The target is a bacterial DUF721 domain-containing protein: MKRNDAEQIGKLIQQYLRQESLESPLNEQRLLDAWPQVLGPAASYTSNLYIRNQTLYVHLTSAALRQELMMGRELLVRTLNQRVGATVITNIIFR

The starting binder is a nanobody: DVQLVESGGGLVQPGGSLRLSCAASESISGWIFMAWYRQGPGEQRELVAVINILGETKYADSVKGRFTISRDNAKNMVYLLMSNLRPEDTAVYYCNRLSAGPWGQGTQVTVSS

The site is an almost entirely helical patch of the target. It offers nonpolar side chains, including Val38, Pro41, Met71, Leu75 and Leu76, among polar and charged ones such as Glu68, Arg78, Thr79, Gln82 and Arg83. Residues are numbered sequentially along each chain, not by an antibody scheme.

Every structure and binding effect described here is a computed prediction, not a measurement. Each candidate is compared with the baseline, the best design up to that point. The first baseline is the starting nanobody, which the modelling cannot place on the target with confidence.

## Candidate 1: position 53

I53L changes the branching of a CDR2 side chain that has no established contacts. How is this candidate predicted to fare against the baseline?

It fares worse. The binder's position remains uncertain, so no contact explains the decline.

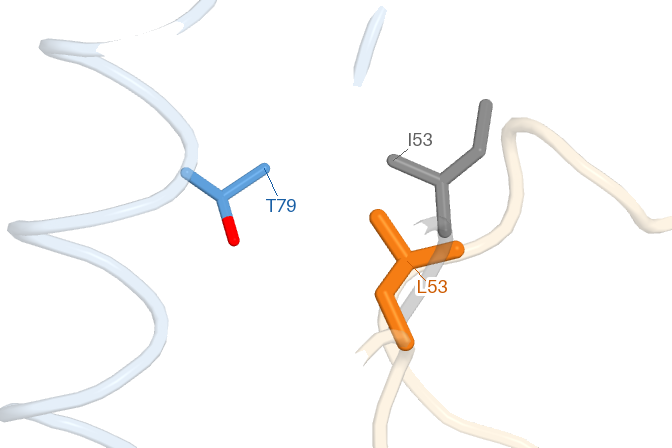
I53L is shown with target Thr79, with the old side chain in gray, the new one in orange and the target residue in blue. Throughout, dashed lines are the polar contacts of just the one model drawn; only those that persist from model to model count as bonds in the text.

## Candidate 2: position 57

T57P puts proline in CDR2, where Thr57 has no known partner. Would it be expected to bind better or worse than the baseline?

Worse, and still without a reliable pose. Proline restricts the backbone and removes its hydrogen-bond donor, which may not suit this stretch.

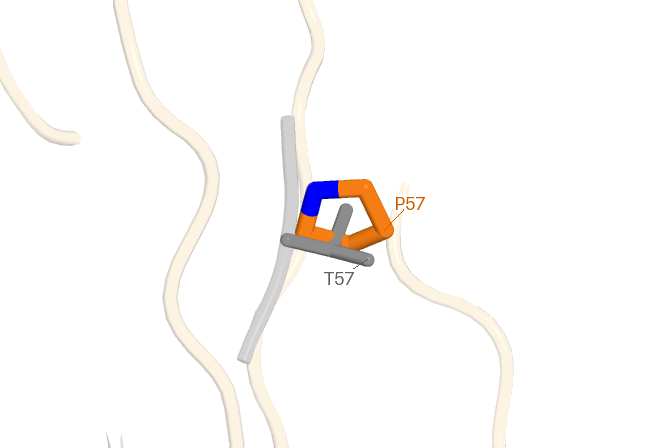
T57P is shown with the old binder laid onto the new pose and no target residue close enough to draw.

## Candidate 3: position 99

S99W swaps a small CDR3 serine, its contacts unknown, for a large aromatic residue. Does predicted binding drop?

Yes, it drops. The extra nonpolar surface does not settle the binder into any dependable orientation.

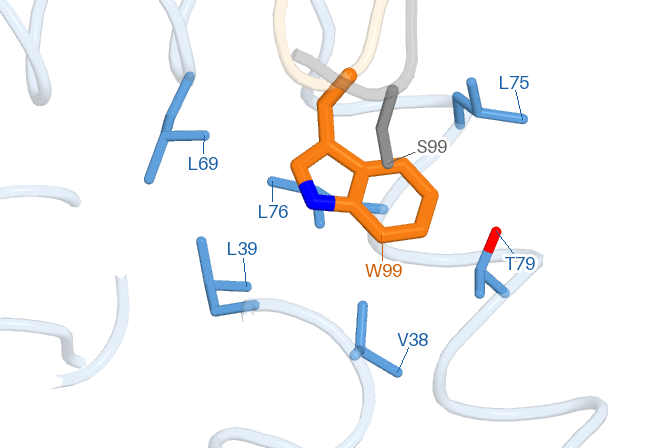
S99W is shown with target Val38, Leu39, Leu69, Leu75, Leu76 and Thr79, the old binder laid onto the new pose.

## Candidate 4: position 52

N52K replaces a short CDR2 amide, which has no assigned partner, with a long, positive side chain. Does it tend to improve or spoil modelled binding?

It tends to spoil it. The placement stays doubtful, leaving length and charge as possible but unconfirmed causes.

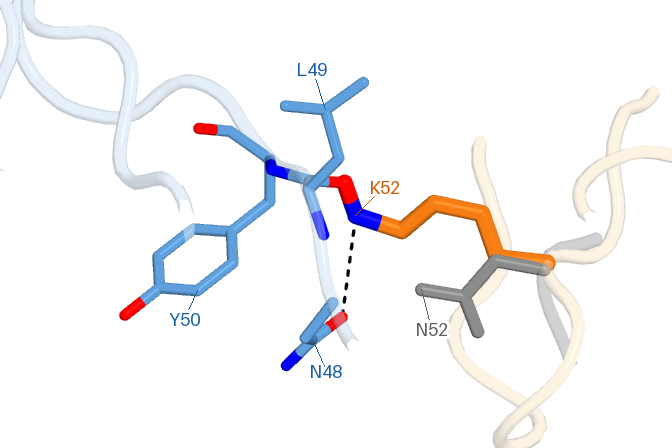
N52K is shown with target Asn48, Leu49 and Tyr50, the old binder laid onto the new pose.

## Candidate 5: position 99

S99K brings a positive charge to CDR3, where the contacts of Ser99 are undefined. Would it disrupt predicted binding?

Yes, it is predicted to weaken it. Lysine could in principle pair with a target carboxylate, but no trustworthy arrangement emerges.

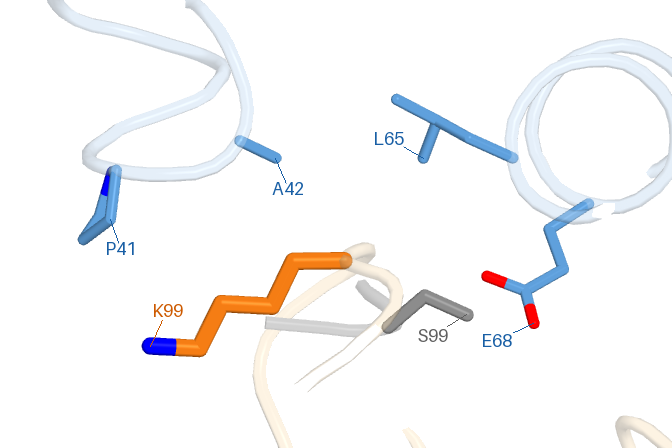
S99K is shown with target Pro41, Ala42, Leu65 and Glu68.

## Candidate 6: positions 56 and 100

E56G+A100S removes an acidic side chain from CDR2 and adds a hydroxyl to CDR3. Neither original residue has established contacts. Should the pair be considered a downgrade?

Yes, a predicted downgrade. The pose is unresolved, and the two replacements' effects cannot be separated.

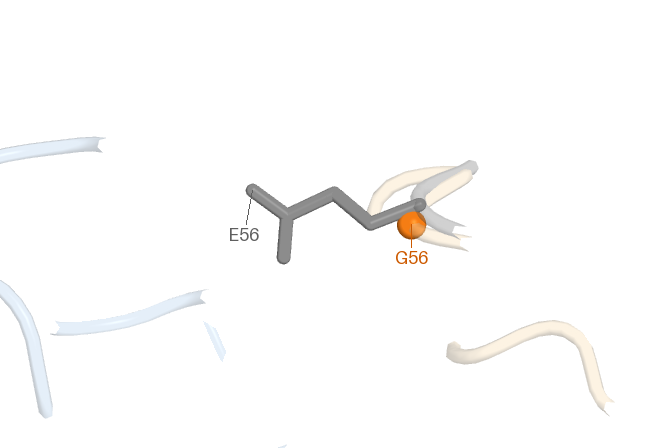
E56G is shown with the old binder laid onto the new pose and no target residue near enough to draw.

## Candidate 7: position 52

N52Y trades the CDR2 asparagine, still without a known partner, for a bulky ring bearing a hydroxyl. How does it fare in the prediction?

It fares worse, with no reliable contacts to interpret. Like lysine, tyrosine may simply be too large here.

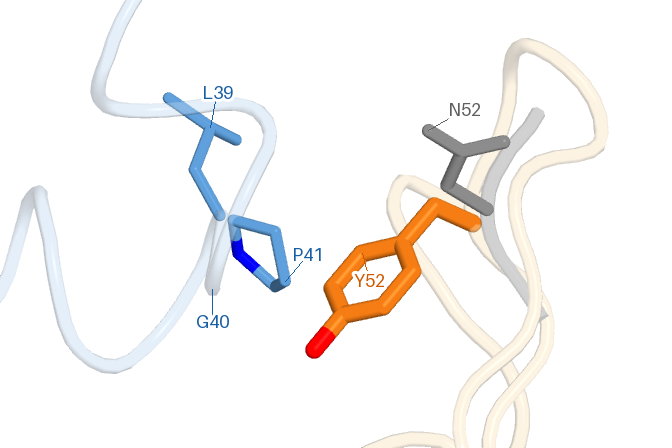
N52Y is shown with target Leu39, Gly40 and Pro41, the old binder laid onto the new pose.

## Candidate 8: position 54

L54T makes a nonpolar CDR2 residue, with no defined contacts, smaller and more polar. Is it expected to bind better or worse?

Far better, and the binder now has a confident pose. Its Thr54 only grazes target Gln82, too little to explain so large a gain. Threonine may instead favor a loop shape or polar environment that lets its neighbors engage. L54T enters the baseline.

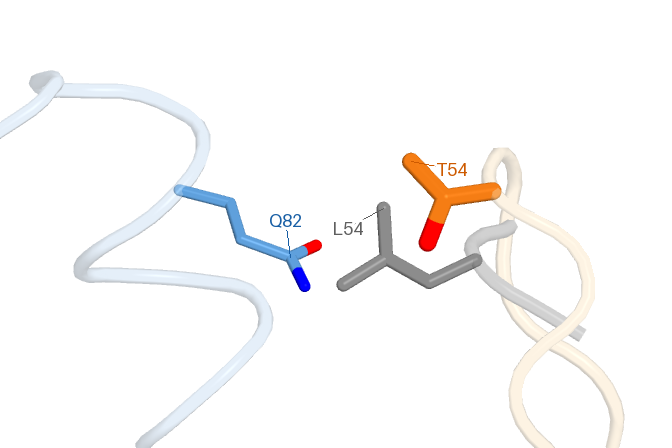
L54T is shown with target Gln82.

## Candidate 9: position 56

E56S shortens the binder's Glu56, which rests against target Leu75, forms a salt bridge with Arg78 and hydrogen-bonds to Gln82. Does computed binding drop?

Yes, it drops steeply, and the pose becomes uncertain. Serine probably lacks both the reach and the negative charge that those interactions need.

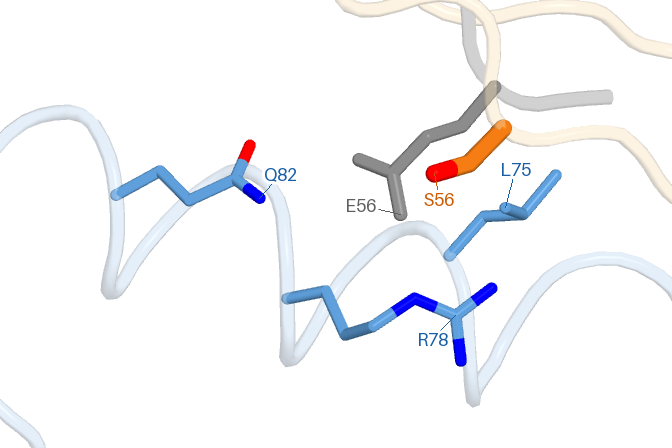
E56S is shown with target Leu75, Arg78 and Gln82.

## Candidate 10: position 99

S99N alters the binder's Ser99, which now hydrogen-bonds to target Glu68 through both backbone and side chain. Does it improve or spoil predicted binding?

It spoils it badly, leaving no dependable pose. Asparagine can donate hydrogen bonds too, but its larger amide may not fit where the hydroxyl does.

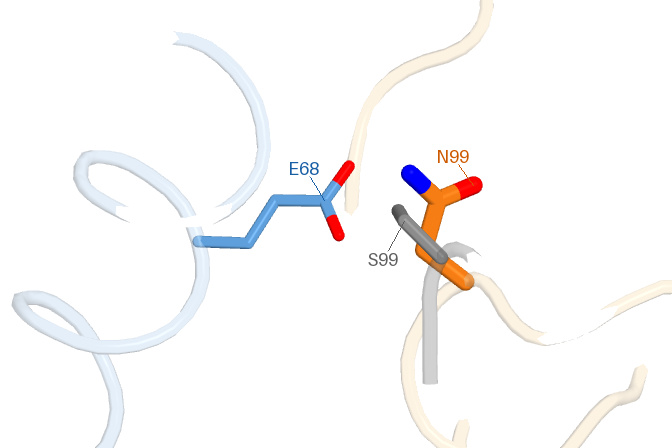
S99N is shown with target Glu68.

## Candidate 11: position 56

E56G, this time alone, removes the binder side chain that meets target Leu75, Arg78 and Gln82. Would it disrupt binding in the model?

Yes, severely, and the binder can no longer be placed reliably. Glycine and serine both lack glutamate's long arm and carboxylate, which suggests that this side chain anchors CDR2.

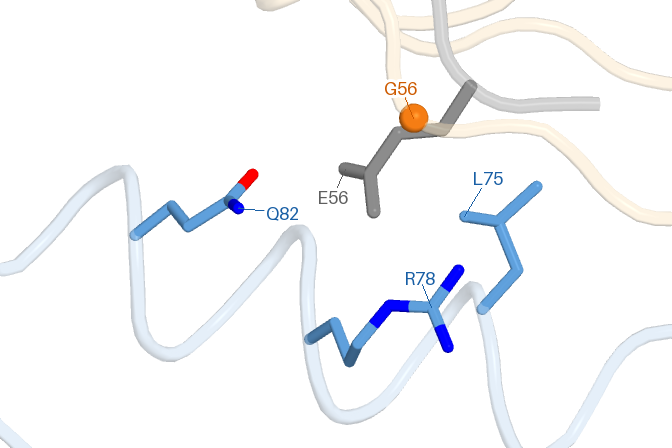
E56G is shown with target Leu75, Arg78 and Gln82.

## Candidate 12: positions 53 and 58

I53L+K58N changes two CDR2 residues. The binder's Ile53 has no consistent target contact, while its Lys58 lies against target Met71. Is the pair a downgrade?

No, a predicted upgrade. The binder's Leu53 still makes no lasting contact, but Asn58 hydrogen-bonds to the backbone of target Met71. That bond is a plausible cause, although neither replacement is tested alone on this baseline, so neither can take the credit. Both are carried forward.

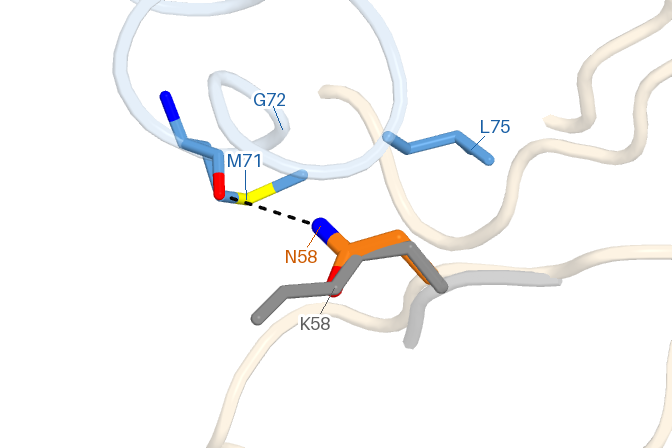
K58N is shown with target Met71, Gly72 and Leu75.

## Candidate 13: position 99

S99D puts a carboxylate in place of the binder hydroxyl that hydrogen-bonds to target Glu68. How is it predicted to fare?

It fares far worse, and confidence in the pose is lost. Aspartate would likely repel target Glu68. Yet neutral and positive replacements also do poorly, so serine's small size and hydroxyl probably matter beyond charge.

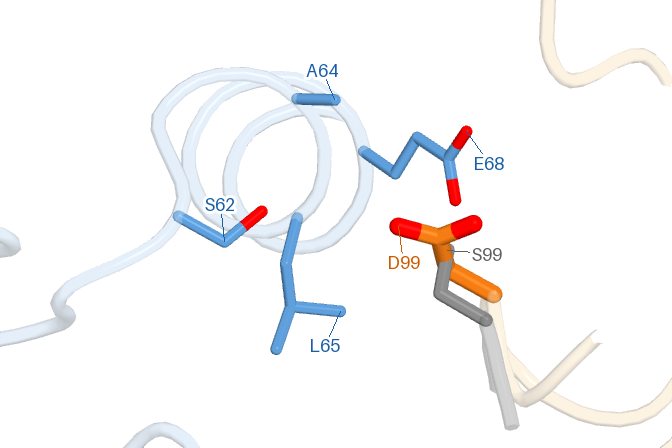
S99D is shown with target Ser62, Ala64, Leu65 and Glu68.

## Candidate 14: position 52

N52R lengthens the binder's Asn52, now hydrogen-bonded to target Thr79. Would modelled binding be better or worse?

Far worse, with no credible placement. Arginine, lysine and tyrosine are all larger than asparagine, so this position may have room only for a short polar group.

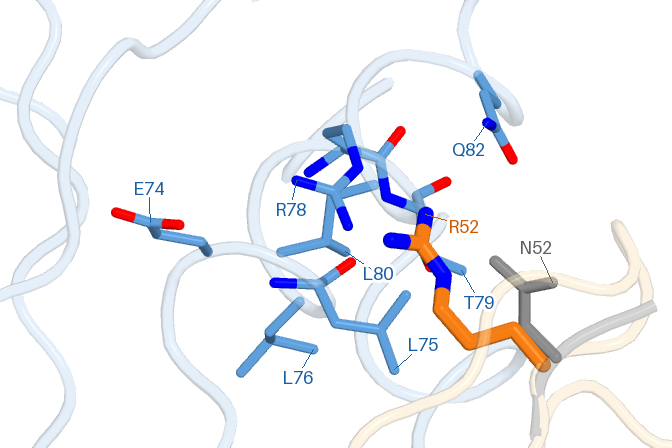
N52R is shown with target Glu74, Leu75, Leu76, Arg78, Thr79, Leu80 and Gln82, the variant laid onto the earlier design's pose.

## Candidate 15: position 54

T54V exchanges a hydroxyl for a methyl group on the binder residue that brushes target Gln82. Does predicted binding drop?

Yes, sharply, and the pose is no longer secure. Valine nearly matches threonine in shape, and nonpolar leucine also gives no settled pose. The hydroxyl therefore seems important, though the contacts do not reveal why.

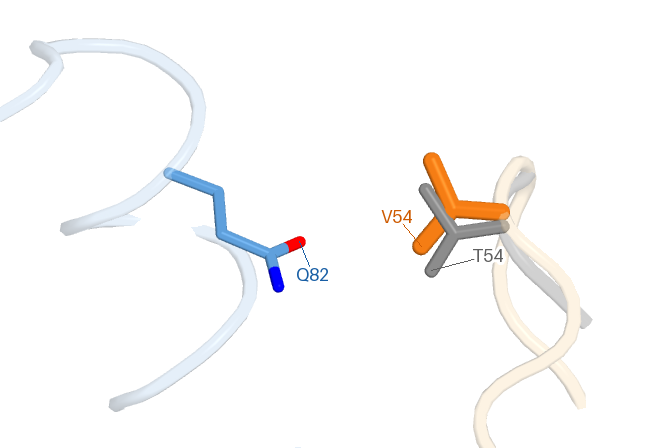
T54V is shown with target Gln82.

## Candidate 16: position 54

T54F puts an aromatic ring in place of the binder's Thr54, with its light touch on target Gln82. Does it improve or spoil computed binding?

It spoils it greatly. The binder's Phe54 leans on target Gln82, and its Val50 and Asn52 gain packing against target Leu75, but its Glu56 loses the hydrogen bond to Gln82. The added packing apparently cannot make up for losing that bond and the threonine hydroxyl.

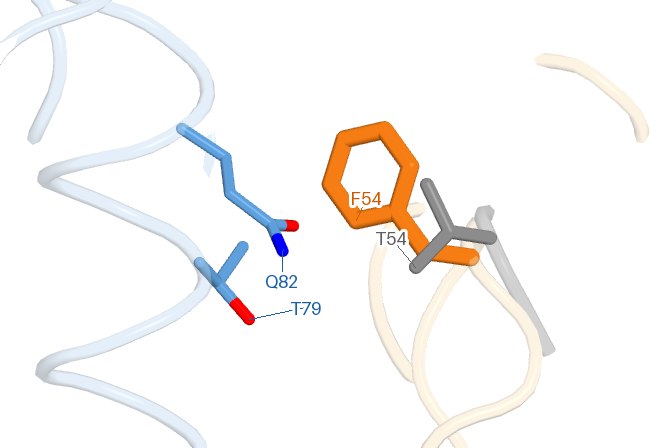
T54F is shown with target Thr79 and Gln82.

## Candidate 17: position 32

I32E introduces a negative charge in CDR1, where the binder's Ile32 sits against target Val38 and Arg83. Would it disrupt binding?

No, it is predicted to enhance it. The binder's Glu32 keeps the contact with target Val38, adds one with Thr79 and forms a salt bridge with Arg83. Its methylene groups likely preserve the packing while its carboxylate complements a charge that isoleucine cannot. I32E joins the baseline.

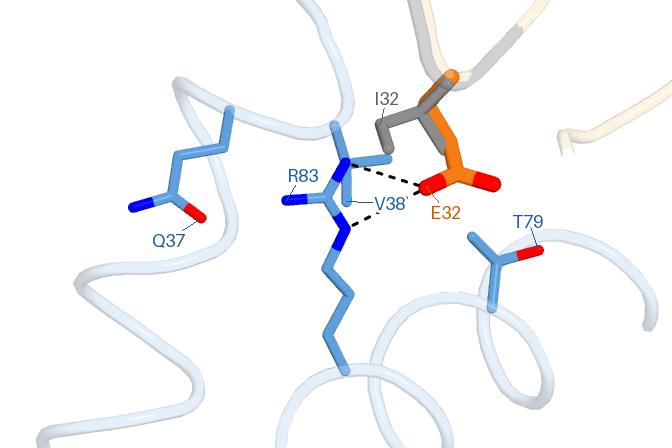
I32E is shown with target Gln37, Val38, Thr79 and Arg83.

## The resulting design

The best design overall carries I32E+I53L+L54T+K58N. It has a confidently modelled interface and is predicted to bind far better than the starting nanobody.

Its sequence is: DVQLVESGGGLVQPGGSLRLSCAASESISGWEFMAWYRQGPGEQRELVAVINLTGETNYADSVKGRFTISRDNAKNMVYLLMSNLRPEDTAVYYCNRLSAGPWGQGTQVTVSS

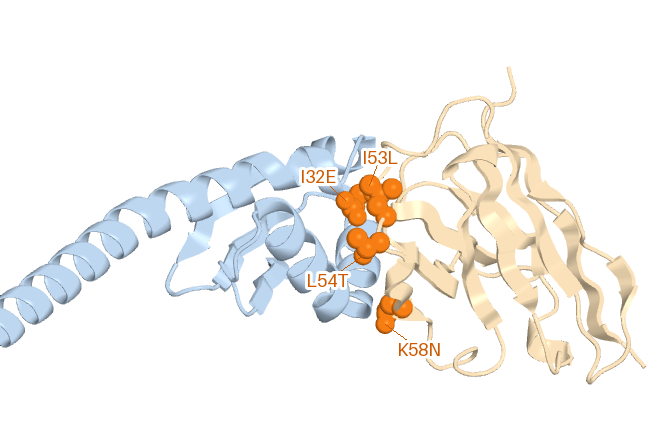
The whole complex is shown with the target in pale blue, the binder in pale orange and the side chains that differ from the start as orange spheres.

## What this target wants

The predictions favor acidic binder side chains long enough to reach the target's arginines. The binder's Glu32 pairs with target Arg83, and its Glu56 pairs with target Arg78 while hydrogen-bonding to Gln82.

They also favor compact polar residues: binder Asn52 facing target Thr79, and binder Ser99 facing target Glu68. Binder Asn58 bonds to the backbone of target Met71, though its benefit is seen only together with Leu53. Binder position 54 does best with threonine, despite making very little contact.

Other contacts complete the modelled interface. The binder's Phe33 covers target Val38, Leu75, Leu76 and Thr79. In the binder's framework, Tyr37 hydrogen-bonds to target Glu68, and Leu47 lies against Glu68 and Met71. The binder's Arg97 and Ala100 rest on target Pro41. None of these is replaced on its own, so their individual importance is untested.

The predictions argue against shortening the binder's Glu56, enlarging or charging its Asn52 or Ser99, and making position 54 nonpolar. Against this target, they favor well-matched charges and small hydrogen-bonding groups over added bulk.